The starting design is a 93-residue helical minibinder, modelled against a DegV family protein from Alicyclobacillaceae. All structures here are computed, and the outcomes reflect predictions about the interface, not affinity measurements.

Target sequence: MSKIALVTDSAAYLPLDILEQYNITVVPLMVNFGNDSYREGFDITSDDFYVRLASEKALPTTSQPVVGELVTNFERLLKTHDSVIAVLLSSGLSGTVNSAETAARMVGGDISVIDSKITAWGQAYMVLEAAKLREEGLSKDEIVSRLLQLRDQIGAYFVVDSLEHLHRGGRVSGVSAMLGSLLQVKPVLRVNDGKLEMFEKVRTRKKALARVIELMHEKVGTDGKLHASVVYSDVKADGEAFLAQMQDAFPEAQLELTQLGPVIGTHVGPGLLAVIYAIR

Starting design: SRLKVLVEISRENIKYLMRKYSGDREISRELRELLRKAEAILRSGKYPSSDFRELLSELAQVKKKIWERYPEVMSENFGENQRIWQRVKRANS

The predicted pose of the binder on its target:
Amino acid sequence: MSKIALVTDSAAYLPLDILEQYNITVVPLMVNFGNDSYREGFDITSDDFYVRLASEKALPTTSQPVVGELVTNFERLLKTHDSVIAVLLSSGLSGTVNSAETAARMVGGDISVIDSKITAWGQAYMVLEAAKLREEGLSKDEIVSRLLQLRDQIGAYFVVDSLEHLHRGGRVSGVSAMLGSLLQVKPVLRVNDGKLEMFEKVRTRKKALARVIELMHEKVGTDGKLHASVVYSDVKADGEAFLAQMQDAFPEAQLELTQLGPVIGTHVGPGLLAVIYAIR
Amino acid sequence: SRLKVLVEISRENIKYLMRKYSGDREISRELRELLRKAEAILRSGKYPSSDFRELLSELAQVKKKIWERYPEVMSENFGENQRIWQRVKRANS
């Protein structure tokens, strides 16, 4: 029977018990405070990060995983597995996919690098699907095909407190922090073709969250089966309140509450609320 | 209080790494020095953010040496770091 190794990066924010249950290897992205680099999940966690973010004078930056680490992990896994599937942070948000493709070329062997075109729990949904299909005994190629189908059913809406962090990091297209009218609104952002873009201007957070729920009703329709993560960056109580709103609006949906880790938190900043979803 | 928990996490991570890499004399020496620093911060009962940042920076540099010398253990160290975090946070809740 073919043995398939599963790899993801730290931006999926999968809990440890799930990673251990399915034997999923995580490669870290980096958070940089000045000249010091910290591996997300290994050297810095969400609690660490948001405390440091509040107290540091200089804002952090991020980097994709080190190519050498990807090479080492792929080489190690191919010694005990027939193939590798790596489900990674969107190429529209990070150089992670490109670094993994470079590493796969250097290593050789049967390595499939999957651009999730999403982040966080949307990336996690694809990793979990791969783990389940592997346990069902599907071939590597069939699993990859099924992941690409699932990817088309995944989306996200973000409500940021400020566009400044995204603009500084170059992770949102067409928006400048110099646009003062945008600083007075709570824009709804979406992920489109793996890139984060402004979707709609809304004046208040309350209205922006209500607008997200309206958009989600359109996506789900009468026939859709919703599985979604309500996501917060640093204010759990705000996430809990939004989760309650989402549960009221979608009583049969499978919903969870998740926190963004340091890498994505660097770019979205404090005060983020989001819905990341799969509709089957 | 929050900084206390984070220093405790660092201390437990250092202890884990000391056990795992006890055969590497340079790494063991550096980790022992970091353990002394973490314990001094905890004994003082004062948690200035500068002391915590220095501890984290030095620990990250030792972890980089470990990673460069022993790359095959990366996923094991990820799991253990997460378990340490959960354990220390639970003990302080």
């Amino acid at each position: 029977m073919s043995k398939i190794a599963l790899v993801t990066d730290s931006a999926a924010y999968l809990p440890l018990d799930i990673l251990e249950q399915y034997n999923i290897t995580v490669v870290p992205l980096m958070v940089n405070f000045g000249n010091d680099s910290y591996r997300e999940g290994f050297d810095i966690t969400s609690d660490d990060f948001y405390v440091r973010l509040a107290s540091e004078k200089a804002l952090p930056t991020t980097s994709q995983p080190v190519v050498g680490e990807l090479v080492t992990n792929f080489e190690r896994l191919l010694k005990t597995h027939d193939s590798v599937i790596a489900v990674l942070l969107s190429s529209g948000l990070s150089g992670t996919v490109n670094s993994a493709e470079t590493a796969a070329r250097m290593v050789g062997g049967d390595i499939s690098v999957i651009d999730s075109k999403i982040t966080a729990w949307g990336q996690a949904y694809m990793v979990l699907e791969a783990a389940k299909l592997r346990e069902e005994g599907l071939s590597k190629d069939e699993i990859v095909s099924r992941l690409l189908q699932l990817r088309d059913q995944i989306g996200a809406y973000f409500v940021v407190d400020s566009l400044e962090h995204l603009h500084r990091g170059g992770r949102v297209s067409g928006v400048s922090a110099m646009l003062g009218s945008l600083l007075q609104v709570k824009p709804v952002l979406r992920v489109n073709d793996g890139k984060l873009e402004m979707f709609e201007k809304v004046r208040t957070r309350k209205k922006a969250l209500a607008r997200v729920i309206e958009l989600m009703h359109e996506k789900v329709g009468t026939d859709g089966k919703l599985h979604a993560s309500v996501v917060y960056s640093d204010v759990k109580a705000d996430g809990e309140a939004f989760l309650a709103q989402m549960q009221d609006a979608f009583p049969e949906a499978q919903l969870e509450l998740t926190q963004l880790g340091p890498v994505i938190g660097t770019h979205v900043g404090p005060g983020l609320l989001a819905v990341i979803y799969a509709i089957r | 209080s929050r900084l206390k928990v984070l220093v405790e996490i660092s201390r437990e991570n250092i202890k884990y790494l000391m056990r795992k890499y006890s055969g590497d004399r340079e790494i063991s020496r550096e980790l022992r020095e970091l353990l002394r620093k973490a314990e001094a911060i905890l004994r003082s009962g004062k948690y200035p953010s500068s002391d915590f940042r220095e501890l984290l920076s030095e620990l990250a540099q030792v972890k980089k040496k470990i990673w460069e010398r022993y790359p095959e253990v990366m996923s094991e160290n990820f799991g253990e770091n997460q378990r340490i975090w959960q354990r220390v946070k639970r003990a302080n809740s």

Binder helix 4 lies across target L16, L19, V26 and the loop from G41 to T45. Helix 3 meets the target strand from D36 to R39, and helix 1 rests on target D48 and V51. Each mutant is made from, and compared with, the best design so far, called the template. Substitutions are always in the binder.

The first mutant combines A60→H, K63→F and W85→L. Binder A60 rests on target Y38, K63 bonds to target D43 and the F42 backbone, and W85 contacts target T45 and D47. The combination is expected to hurt. No reliable pose emerges, so the lost salt bridge is only one possible cause.

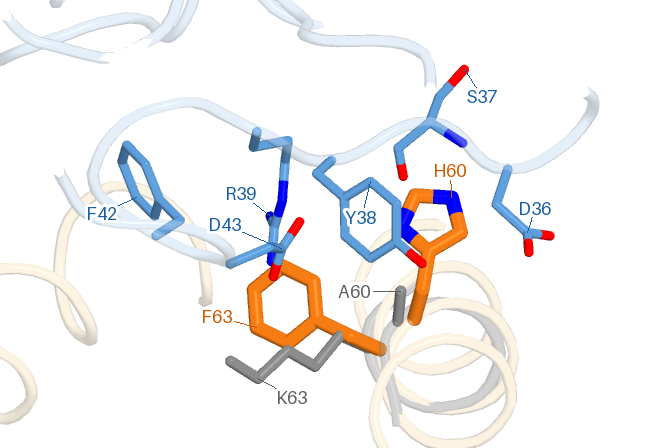
A60→H and K63→F overlaid on the template pose near target Y38, F42 and D43, with old side chains gray, new ones orange and target residues blue. Here and below, any dashes link polar atoms that lie close in one sampled model; a bond that most other predictions lack is treated as absent in the text.

A60→S alone changes the small side chain facing target Y38. This is also expected to hurt, and the binder cannot be placed with confidence. A hydroxyl may suit the aromatic ring less well than a plain methyl does.

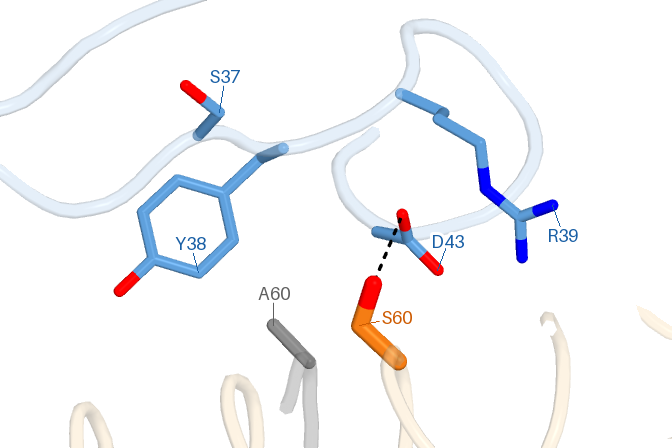
A60→S beside target Y38 and D43.

F78→G is paired with Q82→Y. Binder F78 sits against target L19, V26, G41 and F42, while Q82 touches target L16 and hydrogen-bonds to the G41 backbone. Together they are expected to hurt. The pose is uncertain; removing the phenyl ring plausibly uncovers a hydrophobic patch, though the tyrosine may contribute.

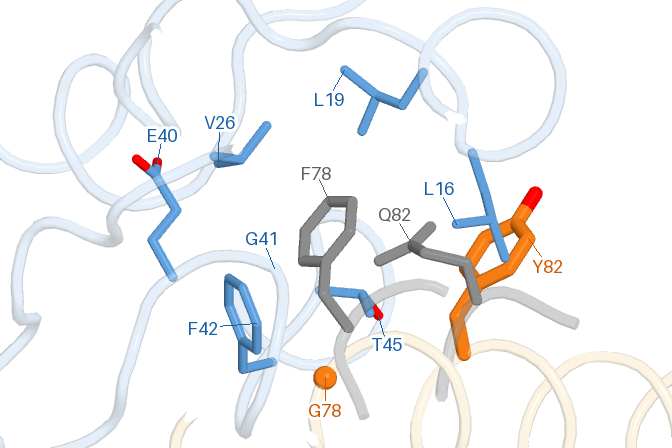
F78→G and Q82→Y among target L16, L19, V26 and F42.

Another mutant joins E72→Q, at a residue that only grazes target T72 and R76, with F78→S on the patch around target L19 and V26. The expected effect is to hurt the interface. No dependable pose results. Loss of the ring is the likelier cause, but it is not isolated.

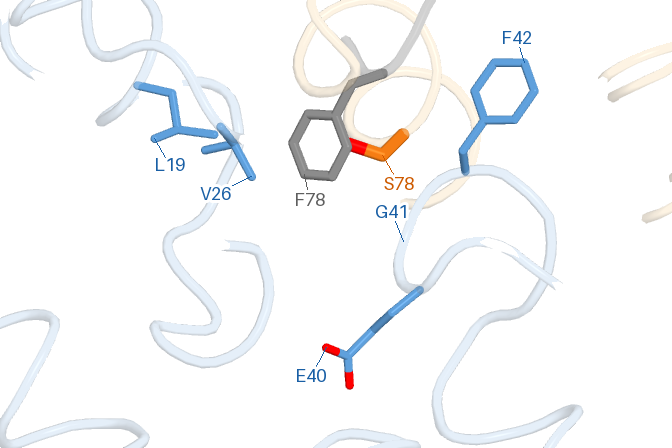
F78→S facing target L19, V26 and F42.

S75→Q and G79→L enlarge two residues with little contact: the serine skims target T25 and R76, and the glycine target L16. The pair is expected to help greatly and enters the template. Binder Q75 lies on target T25 and hydrogen-bonds to the I24 and V26 backbone, while L79 covers target L16 and L19. Both probably fill unused space with matching chemistry, although their shares cannot be separated.

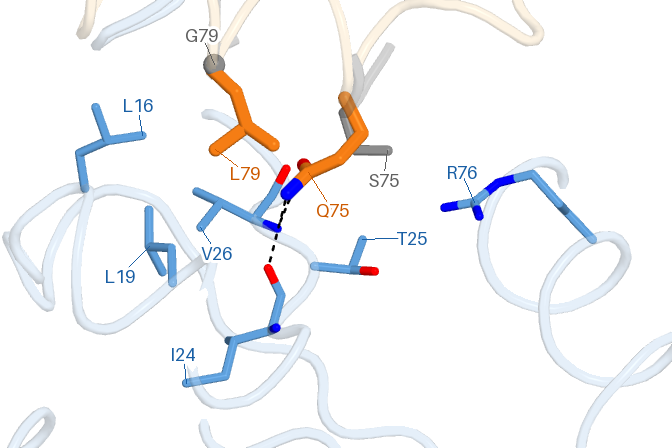
S75→Q and G79→L with target L16, L19, I24, T25 and V26.

F78→H puts a smaller, polar ring in place of the one on target L19, V26, G41 and F42. It is expected to hurt badly. The histidine contacts target G41 and hydrogen-bonds to its backbone but loses the other three partners, suggesting that one polar bond cannot replace the hydrophobic packing.

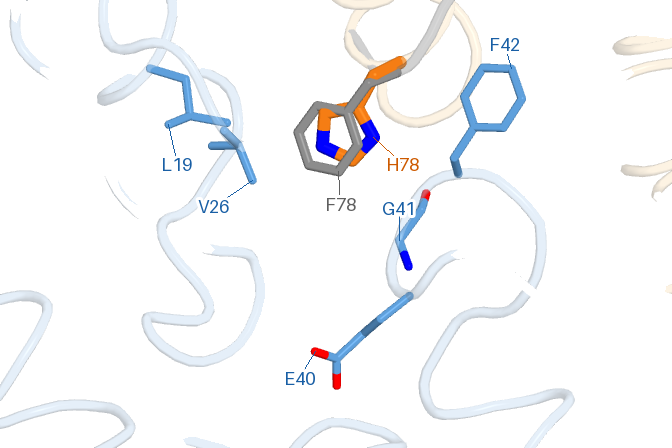
F78→H near target L19, V26, G41 and F42.

In helix 1, L6→F replaces a leucine lying against target D47, D48 and V51. This substitution is expected to help and is carried forward. The phenylalanine keeps the same partners, perhaps covering them more fully, and gains elsewhere include a salt bridge from binder R53 to target D48.

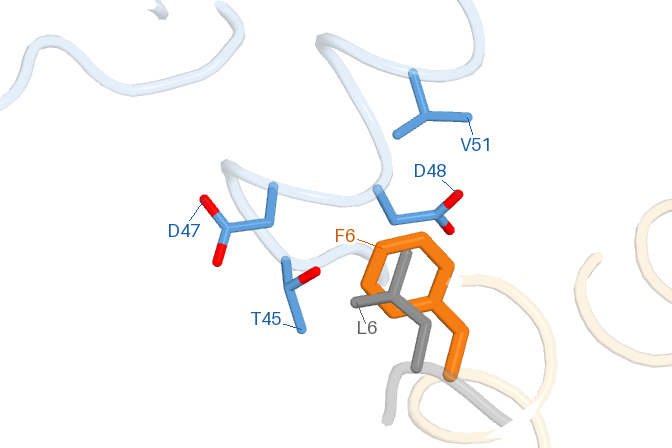
L6→F against target D47, D48 and V51.

M74→H alters a methionine with no consistent contact in this template, although it touches target P28, F42 and E69 in the starting model. The change is expected to hurt severely. The histidine only brushes target F42 and N73, and binder R53, L56 and W85 lose contacts. Local contacts do not explain so large an effect; a rigid polar ring may shift how the binder sits.

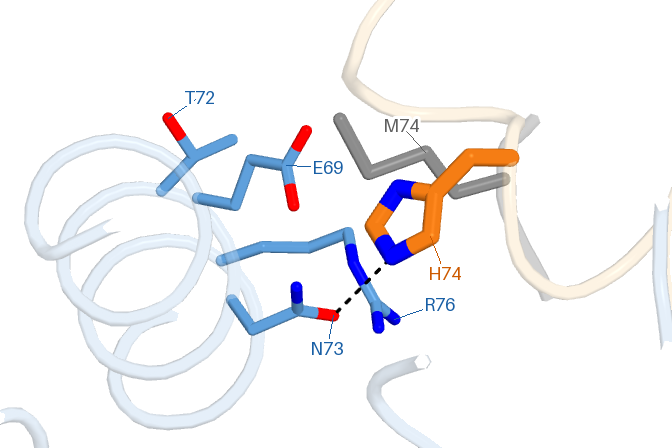
M74→H near target E69, T72 and N73.

F78→R brings a charged side chain to the position resting on target L19, V26, G41 and F42. It is expected to hurt a great deal. The binder has no trustworthy pose, consistent with a nonpolar patch that accommodates charge poorly.

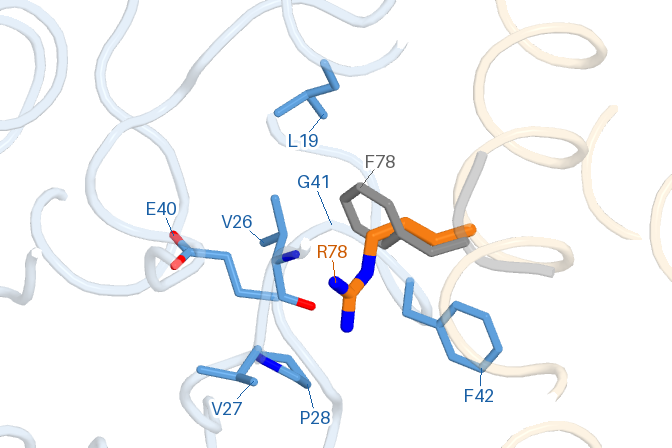
F78→R overlaid on the template pose by target L19, V26 and F42.

F6→L restores the leucine by target D47, D48 and V51, while L56→K replaces a contact with target Y38 and I44. These substitutions are expected to hurt. The lysine bonds to the target D43 backbone and pairs with target D48, whose bridge to binder R53 disappears. Giving up the favored phenylalanine could account for the result, leaving the lysine's role unclear.

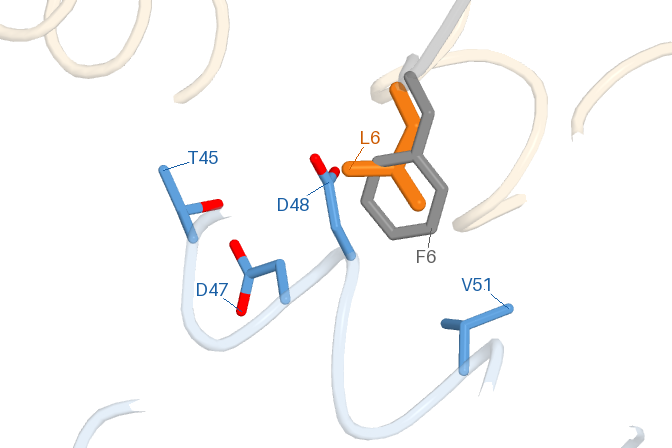
F6→L beside target D47, D48 and V51.

W85→T shrinks a residue spanning target G41, F42, I44 and T45. The substitution is expected to hurt substantially. Threonine scarcely reaches target T45, so the broad indole is probably needed to cover this loop.

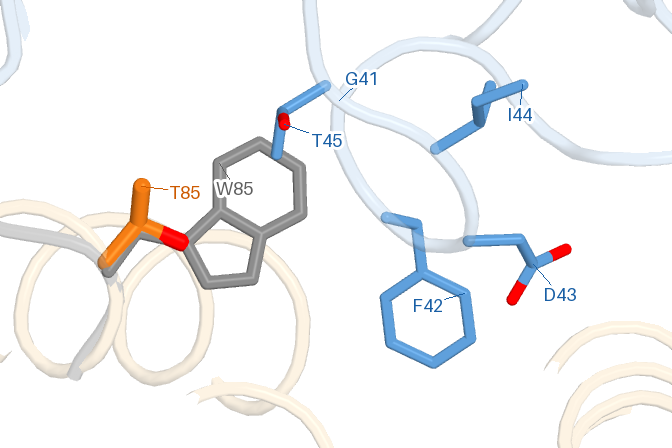
W85→T at the target loop from G41 to T45.

S57→R, W67→Y and N81→Y are made together. In the template, S57 hydrogen-bonds to target D36, W67 leans on target E69, and N81 bonds to the backbone of target G41 and F42. The set is expected to help, and this mutant becomes the template. Binder R57 now lies against target D36, Y67 against target R39, and Y81 across target G41, F42 and D43. Aromatic coverage of the loop may outweigh the lost hydrogen bonds, but no single substitution can be credited.

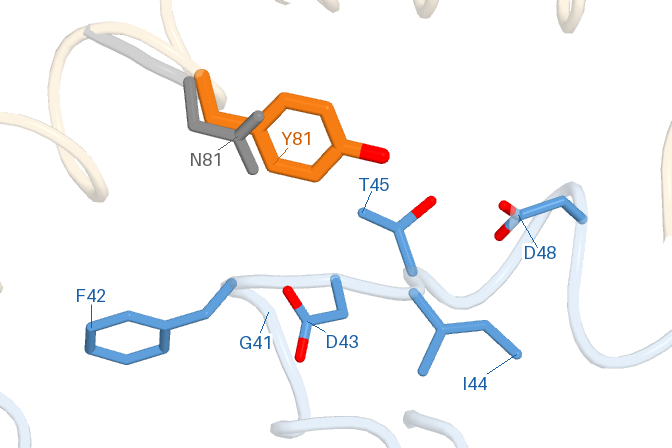
N81→Y over target G41, F42 and D43.

L56→I and Q86→M change a leucine touching target Y38 and I44 and a glutamine touching target L16. The pair is expected to be roughly neutral, so the template stays. Isoleucine keeps target Y38 but not I44, and methionine keeps target L16; the effects may be small or may cancel.

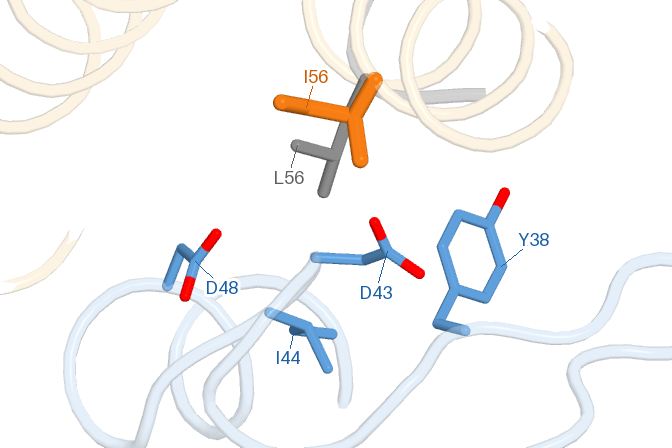
L56→I near target Y38 and I44.

Y81→H and W85→T replace the rings on target G41 to D43 and on target T45, D47 and D48, respectively. Making both is expected to hurt. Histidine hydrogen-bonds to the target F42 backbone, while threonine holds no lasting contact. Reduced loop coverage is the likely reason, as with W85→T alone.

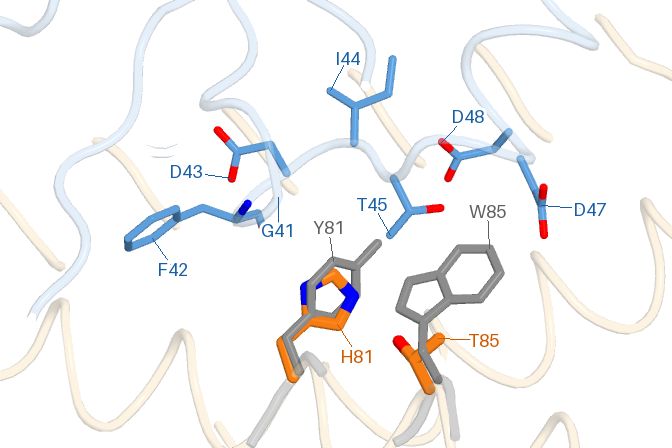
Y81→H and W85→T with target G41 to T45, D47 and D48.

The best design carries L6→F, S57→R, W67→Y, S75→Q, G79→L and N81→Y. Its interface is confidently modelled and is predicted to be far better than that of the starting design.

Final design: SRLKVFVEISRENIKYLMRKYSGDREISRELRELLRKAEAILRSGKYPSSDFRELLRELAQVKKKIYERYPEVMQENFLEYQRIWQRVKRANS

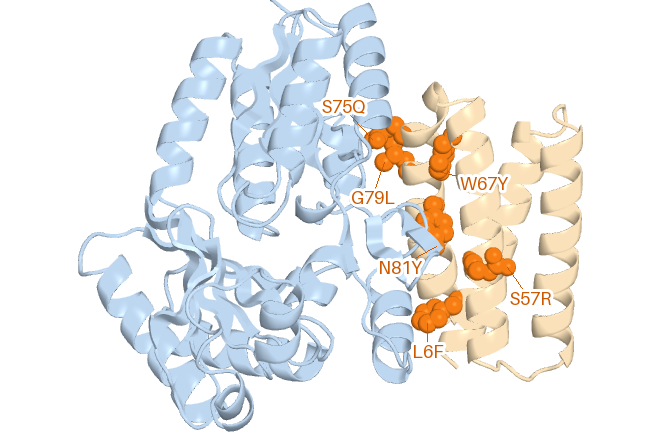
The final complex, with the target pale blue, the binder pale orange and side chains that differ from the start as orange spheres.

The predictions favor a binder whose helix 4 carries much of the interface. Hydrophobic F78 and L79 cover the target L16, L19 and V26 patch, the Q75 amide reaches the adjacent target backbone, and aromatic Y81 and W85 cover the target G41 to T45 loop. Support for Q75, L79 and Y81, as for R57 and Y67, comes only from combined substitutions. Elsewhere in the binder, the models prefer phenylalanine to leucine at 6, alanine to serine at 60 and methionine to histidine at 74, and K63 retains its salt bridge to target D43. They most disfavor a polar or charged residue at 78, histidine at 74, and a small side chain such as threonine at 85.